# Mutations in a minibinder against an ATP/GTP binding protein

The target is an ATP/GTP binding protein from Streptomycetaceae. Its site comprises an exposed strand edge near the C-terminus, with neighbouring helices and loops.

Target sequence: MKAAGRQSGPVVYLLVGLTGSGKTTYTRRRLEPSGAVRLSVDERVHARHGRYGVDYPERDYFALETPVVAEVREELVERVATGQDVVLDHGLWTRAARDEWKKLVEEAGGSPRLLYFLVVDDHVIPQG

Starting 64-residue minibinder: MKKIFLVFSETKGEIIVYSKNEVKFFNMDSKKDRKKIIKFLQKRGFSKKKVIKALKKLLKMIEN

Folding the sequences together gives this model.
């Protein structure tokens, strides 16, 4: 039985993996039921600006993403300060990005936990 | 379409093998447990070669 190291701060799960690697499934089945709040940059960009490369040119994505990332940073800090566990669903493919978010979580008083996702299947999943 | 997900928890040193119906935990630092992952996935229709390739790819993601 693991002692509650959480007395030192909420856990922030930092998800690493490509689309289709099981991040959303794992989050909804294992992390959100335990009370973690999911913050997804891509979903917010989609809700705000529509479909990538359809409702705006692909080259505009990072300009549209930037203010969303800033908002997610602020919300992450706020939720950690109020004692909530958080799941960050944002592309954390590079070590630099992972280190930056880990530092933000630590500075906010949270405990970062990196989770790396890979799908194993025998078939290429049809994309349409 | 069979999907099994590998989730590596860096803090715990664990690999979680996760599917629609199953969740199993393995210690990544244990040679015995790594062999168990291979056996577990072979029982579910994945070749040893494919499983080893997937584990190597996961380690590569961690190092990136």
């Amino acid at each position: 039985m693991k002692a509650a190291g959480r007395q030192s701060g909420p856990v922030v799960y930092l998800l690493v993996g490509l689309t289709g690697s099981g991040k959303t499934t794992y989050t909804r089945r294992r992390l959100e039921p335990s009370g973690a709040v999911r913050l997804s940059v891509d979903e917010r960009v989609h809700a705000r600006h529509g479909r990538y490369g359809v409702d705006y040119p692909e080259r505009d994505y990072f300009a549209l993403e930037t203010p969303v990332v800033a908002e997610v940073r602020e919300e992450l800090v706020e939720r950690v300060a109020t004692g909530q566990d958080v799941v960050l669903d944002h592309g954390l493919w590079t070590r630099a990005a992972r280190d930056e978010w880990k530092k933000l979580v630590e500075e906010a008083g949270g405990s970062p936990r990196l989770l790396y996702f890979l799908v194993v299947d025998d078939h290429v999943i049809p994309q349409g | 379409m069979k999907k099994i997900f590998l989730v590596f928890s860096e803090t715990k040193g664990e690999i979680i093998v996760y599917s629609k119906n199953e969740v199993k935990f393995f210690n990544m630092d244990s040679k015995k447990d790594r062999k168990k992952i291979i056996k577990f996935l072979q029982k579910r229709g994945f070749s040893k070669k494919k499983v080893i390739k997937a584990l190597k790819k996961l380690l590569k993601m961690i190092e990136n």

The binder's first strand and the following loop pair with the backbone of target L114, Y116, L118 and V120. Its second strand meets the target helix bearing Y26 and R29, and its second helix covers target Y116 and L118. All structures and outcomes here are computed predictions, not laboratory measurements. Each trial modifies the best design so far and is compared with it.

## Trial 1: T11L+N64I

T11L+N64I is predicted to impair binding. Binder loop residue 11 only grazes target P112 and R113, before and after. At the binder's C-terminus, isoleucine keeps the backbone hydrogen bond to target R95 but cannot replace asparagine's bond to the W93 backbone. Neither mutation is isolated, and both are discarded.

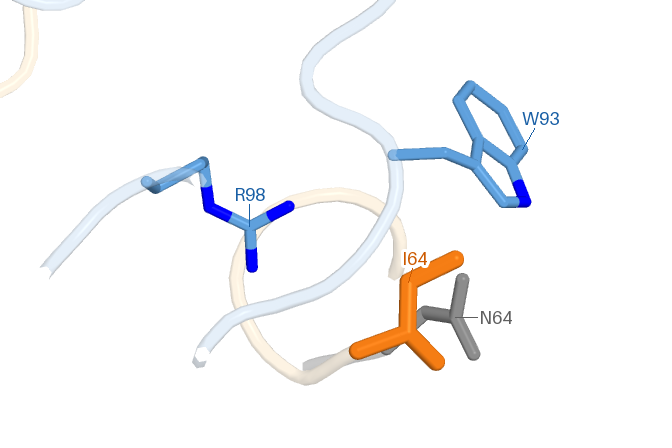
N64I, with the old side chain in gray, the new one in orange, and target W93 and R98 in blue. Only one of the repeated predictions is pictured each time, with dashes for its possible hydrogen bonds; a bond that most other predictions lack is treated as absent in the text.

## Trial 2: E10F+T11Y

E10F+T11Y is inferior by the score. In the loop after the binder's first strand, F10 retains the backbone bond to target L114 but loses glutamate's packing against L114 and Y116. Y11 now rests against target R113, which apparently does not make up the loss.

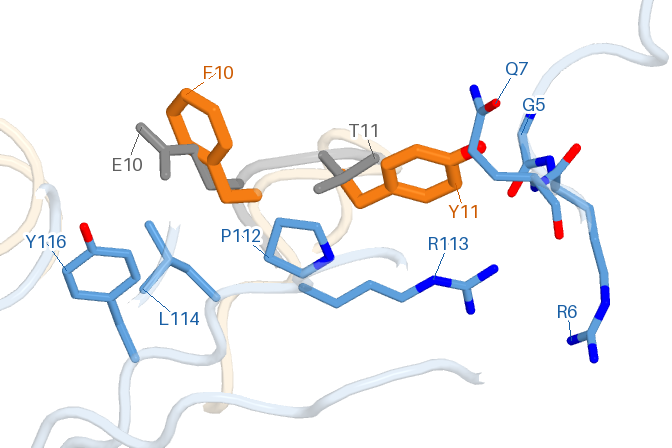
E10F+T11Y with target residues including P112, R113, L114 and Y116.

## Trial 3: L58Y

With L58Y, predicted affinity is far lower. Leucine in the binder's second helix lies against target Y116 and L118, whereas the tyrosine variant cannot be placed reliably. A larger ring with a polar tip may not fit there, though no dependable contacts confirm this.

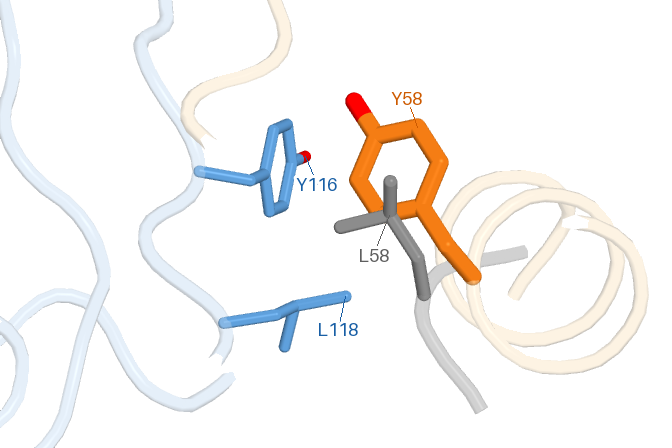
L58Y beside target Y116 and L118.

## Trial 4: N64Q

N64Q leaves predicted binding essentially unchanged and is not kept. The binder's last residue loses its hydrogen bond to target W93, holds the one to R95 and adds one from its backbone to R98. The W93 bond thus seems dispensable, or at least replaceable.

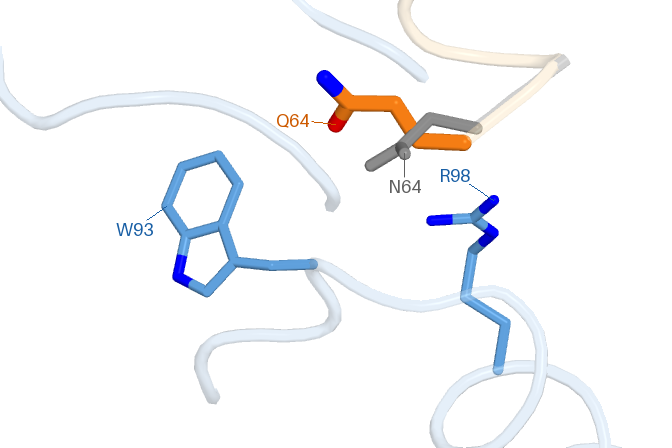
N64Q near target W93 and R98.

## Trial 5: E10F

E10F alone is predicted to impair binding severely. Glutamate anchors the binder loop at target L114 and Y116, while the variant has no trustworthy modelled position. The milder loss in trial 2 suggests that T11Y partly compensates for E10F.

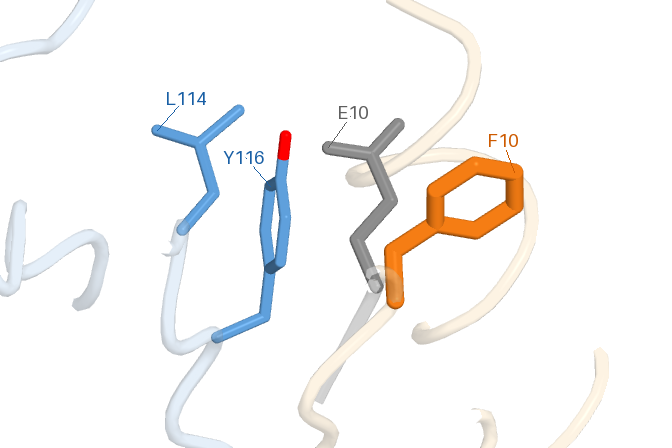
E10F beside target L114 and Y116.

## Trial 6: I16V

Predicted affinity is about the same with I16V, so isoleucine stays. The shorter side chain on the binder's second strand hardly reaches target Y26, and binder Y18 loses contact with target T25. Neither contact appears critical in this design.

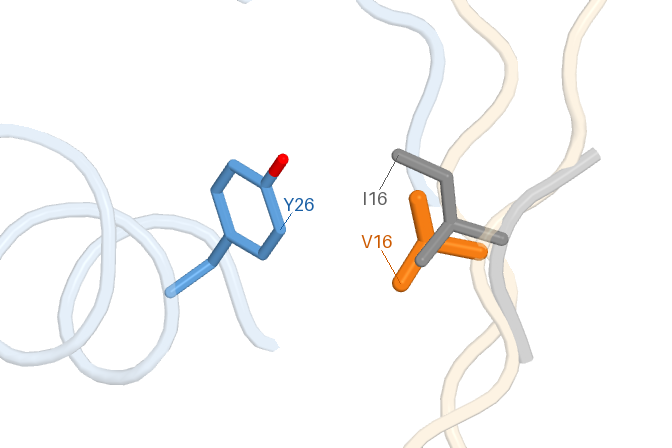
I16V next to target Y26.

## Trial 7: E10W

E10W is far inferior by the score. Tryptophan preserves the backbone bond and packing with target L114 but gives up Y116, and binder N64 loses its backbone bond to target R95. Together with E10F, this suggests that the loop position accommodates aromatic bulk poorly.

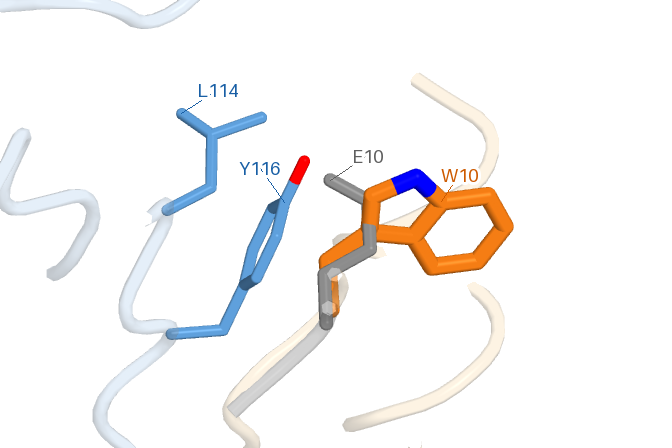
E10W with target L114 and Y116.

## Trial 8: F8Y+G45L

F8Y+G45L is predicted to improve binding and becomes the best design so far. On the binder's first strand, Y8 bonds to and lies against target Y116 as phenylalanine does. In the first helix, leucine reaches target V120 and D122, where glycine makes no lasting contact. Binder V7 and E10 lose their packing with target L115 and Y116, respectively. The added nonpolar surface at position 45 is a plausible cause of the gain, but neither mutation is tested alone.

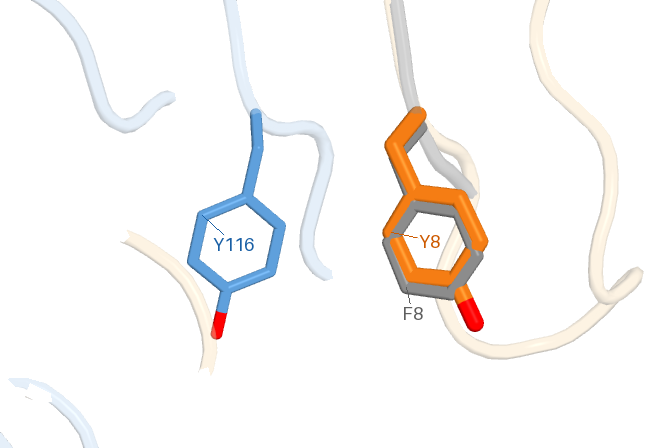
F8Y beside target Y116.

## Trial 9: L45F

Predicted binding is reduced by L45F. The ring on the binder's first helix loses leucine's contact with target V120 and only brushes D122, while binder K2 loses a hydrogen bond to that aspartate. Although binder V7 regains target L115, a branched aliphatic side chain seems to fit position 45 better.

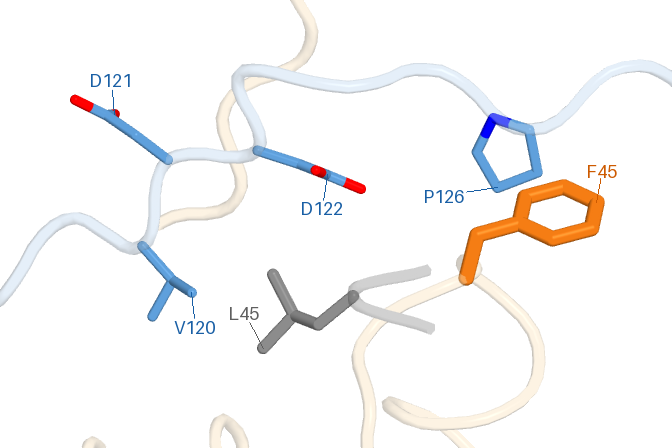
L45F with target V120, D121, D122 and P126.

## Trial 10: K3R

K3R is about level by the score and is not carried forward. Both long, positively charged side chains reach from the binder's first strand to target V119. A restored contact between binder V7 and target L115 brings no evident benefit.

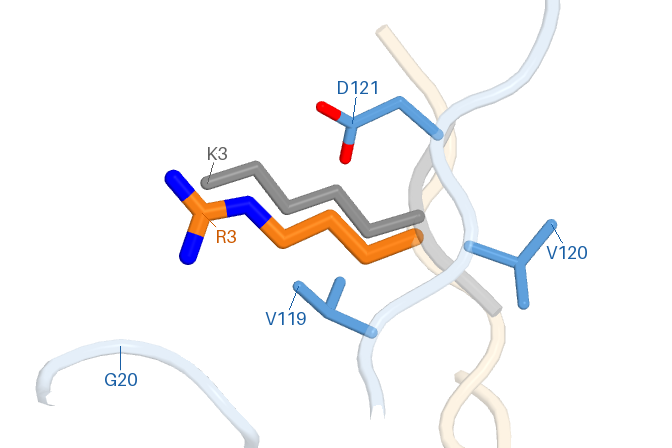
K3R near target G20, V119, V120 and D121.

## Trial 11: K3W+N64I

Predicted affinity is lower with K3W+N64I. Binder residue 3 moves from target V119 to T25, and I64 again lacks the bond to target W93. Binder I4 and F5 gain packing, but M1 leaves target H123 and K2 loses its hydrogen bonds to target D122. A loosened binder N-terminus may contribute, although N64I could also be responsible.

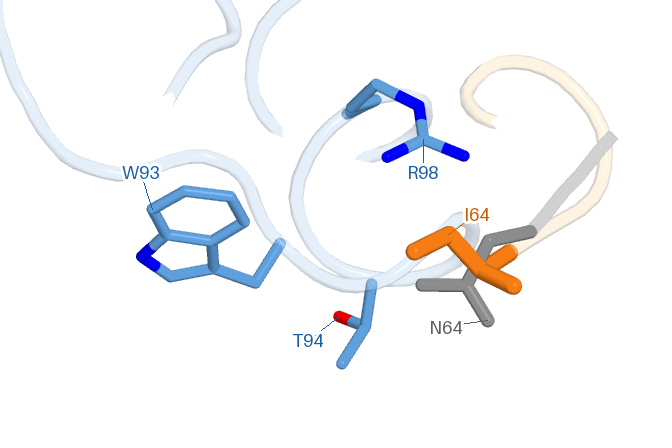
N64I with target W93, T94 and R98.

## Trial 12: I62V

I62V is superior by the score and joins the best design so far. The smaller residue in the binder's second helix still touches target Y116, and its backbone now bonds to target R98. Binder E10 and M61 gain contact with target Y116, and V7 with target L115, while L6 loses packing against target L118. Removing one methyl group may let the helix settle more snugly.

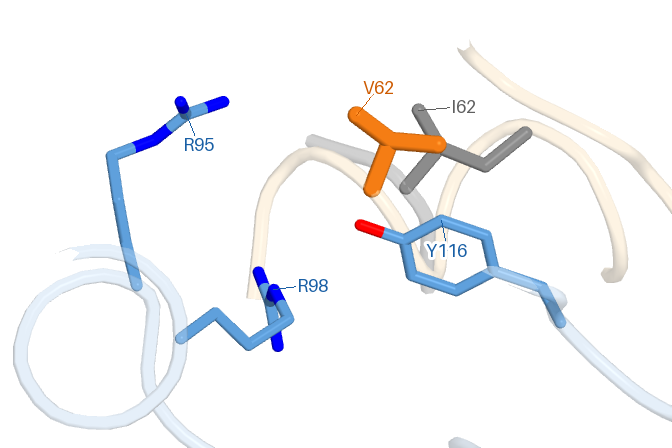
I62V among target R95, R98 and Y116.

## Trial 13: F5K

F5K sharply reduces predicted binding. Phenylalanine on the binder's first strand covers target S21, G22 and V119, whereas lysine reaches only G22. Binder M61 also leaves target Y116, though A54 and E63 gain contacts. Placing a long, charged side chain against this target loop may be costly.

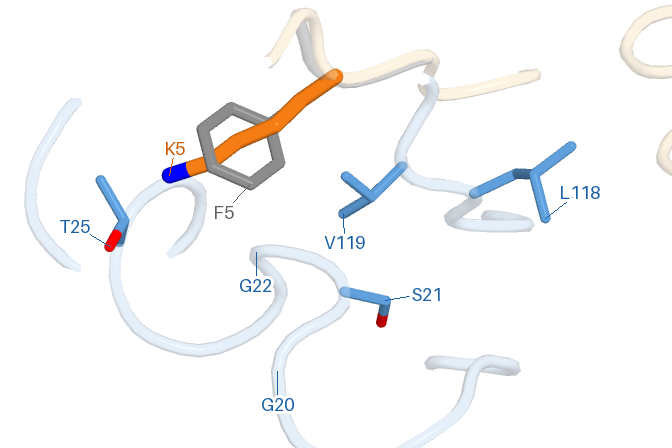
F5K with target G20, S21, G22, T25, L118 and V119.

## Trial 14: F5T

With F5T, predicted binding is roughly unchanged, and phenylalanine is retained. Threonine trades the ring's packing for a hydrogen bond to the backbone of target S21, and binder Y18 gains contact with target R29 and R30. An aromatic ring is apparently optional here, so lysine's penalty more likely reflects its charge or its lack of a substitute bond.

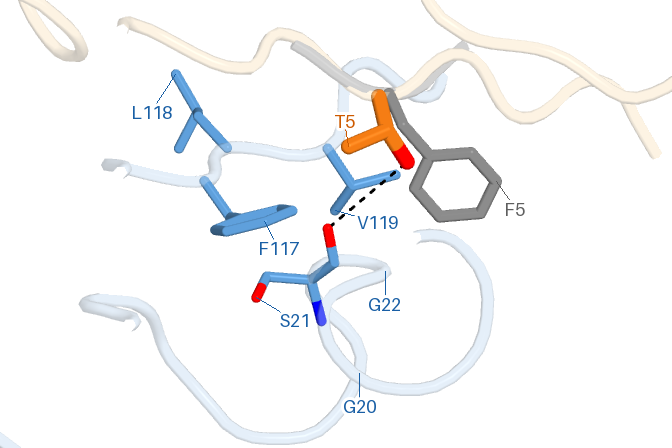
F5T with target G20, S21, G22, F117, L118 and V119.

## Trial 15: Y18M

Predicted affinity is higher with Y18M, which is carried forward. At this stage, tyrosine on the binder's second strand touches target Y26 and hydrogen bonds to the backbones of G22 and Y26. Methionine forgoes those bonds and lies along target T25, Y26 and R29, while binder F25 gains contact with target R30. A flexible nonpolar chain probably follows this helix surface better than a rigid ring.

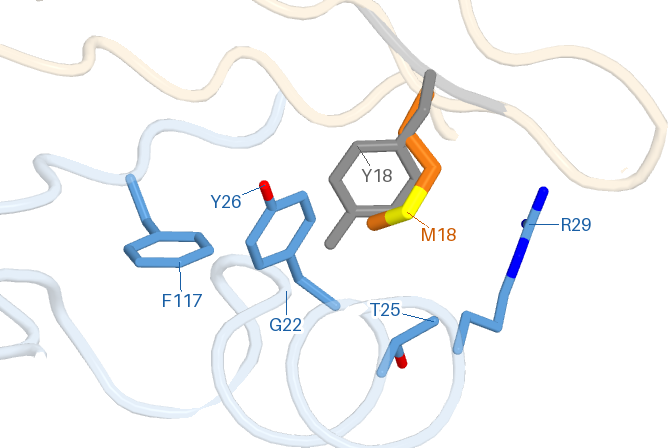
Y18M with target G22, T25, Y26, R29 and F117.

## Trial 16: V7L

V7L is predicted to impair binding. Leucine on the binder's first strand keeps target Y26 and F117 but loses L115, and binder L58 parts from target F117. Because the L115 contact comes and goes in other trials, valine's compact shape and preference for strands may matter more than that contact alone.

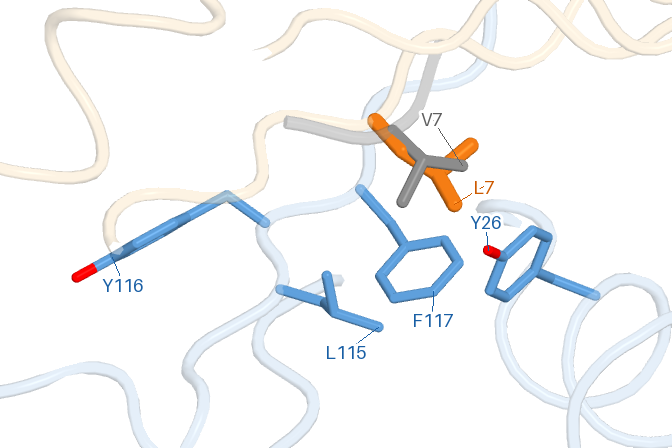
V7L among target Y26, L115, Y116 and F117.

## Trial 17: K12A

K12A makes no appreciable difference to predicted binding and is not adopted. Alanine removes a positive charge in the binder loop close to target R113 and makes no persistent contact itself. Any repulsion is presumably weak, perhaps because solvent screens it.

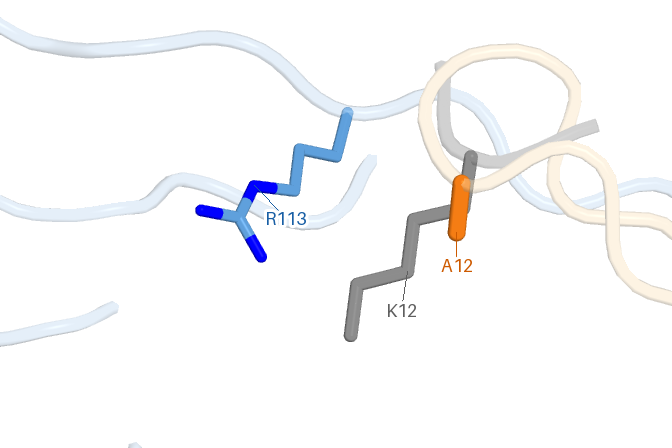
K12A near target R113.

## Final design: F8Y+Y18M+G45L+I62V

The best design overall comes from trial 15 and carries F8Y+Y18M+G45L+I62V. It is far superior to the starting design by the score, and its interface is predicted with confidence.

Final sequence: MKKIFLVYSETKGEIIVMSKNEVKFFNMDSKKDRKKIIKFLQKRLFSKKKVIKALKKLLKMVEN

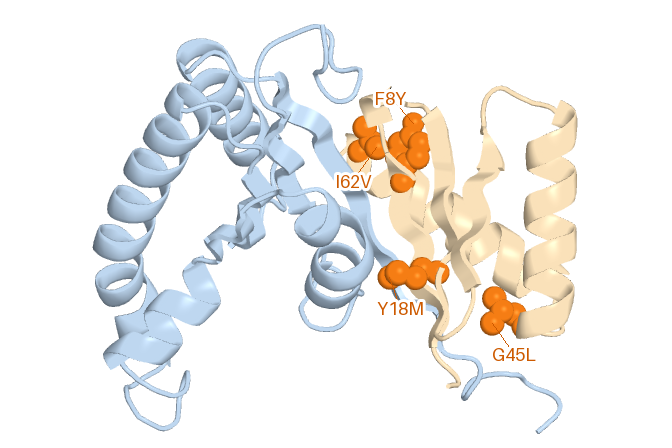
The final complex, with the target in pale blue, the binder in pale orange and side chains that differ from the start as orange spheres.

## What the target wants from a binder

The predictions favor a binder that extends the target's sheet, with binder positions 2, 4, 6, 8 and 10 making backbone bonds to target D122, V120, L118, Y116 and L114. Around this pairing they favor moderately sized nonpolar side chains. Binder V7 fits among target Y26, L115 and F117, and binder M18 lies along target T25, Y26 and R29. Binder L58, M61 and V62 gather around target Y116. Binder Y8 on target Y116 and L45 on target V120 are favored as a pair.

Glutamate is preferred to aromatics at binder position 10, and position 5 accepts phenylalanine's packing or threonine's hydrogen bond. K3R, K12A, I16V and N64Q are tolerated without predicted gain. The predictions most strongly disfavor lysine at position 5, tyrosine at 58, and phenylalanine or tryptophan introduced alone at 10, and they also argue against enlarging V7 to leucine or L45 to phenylalanine.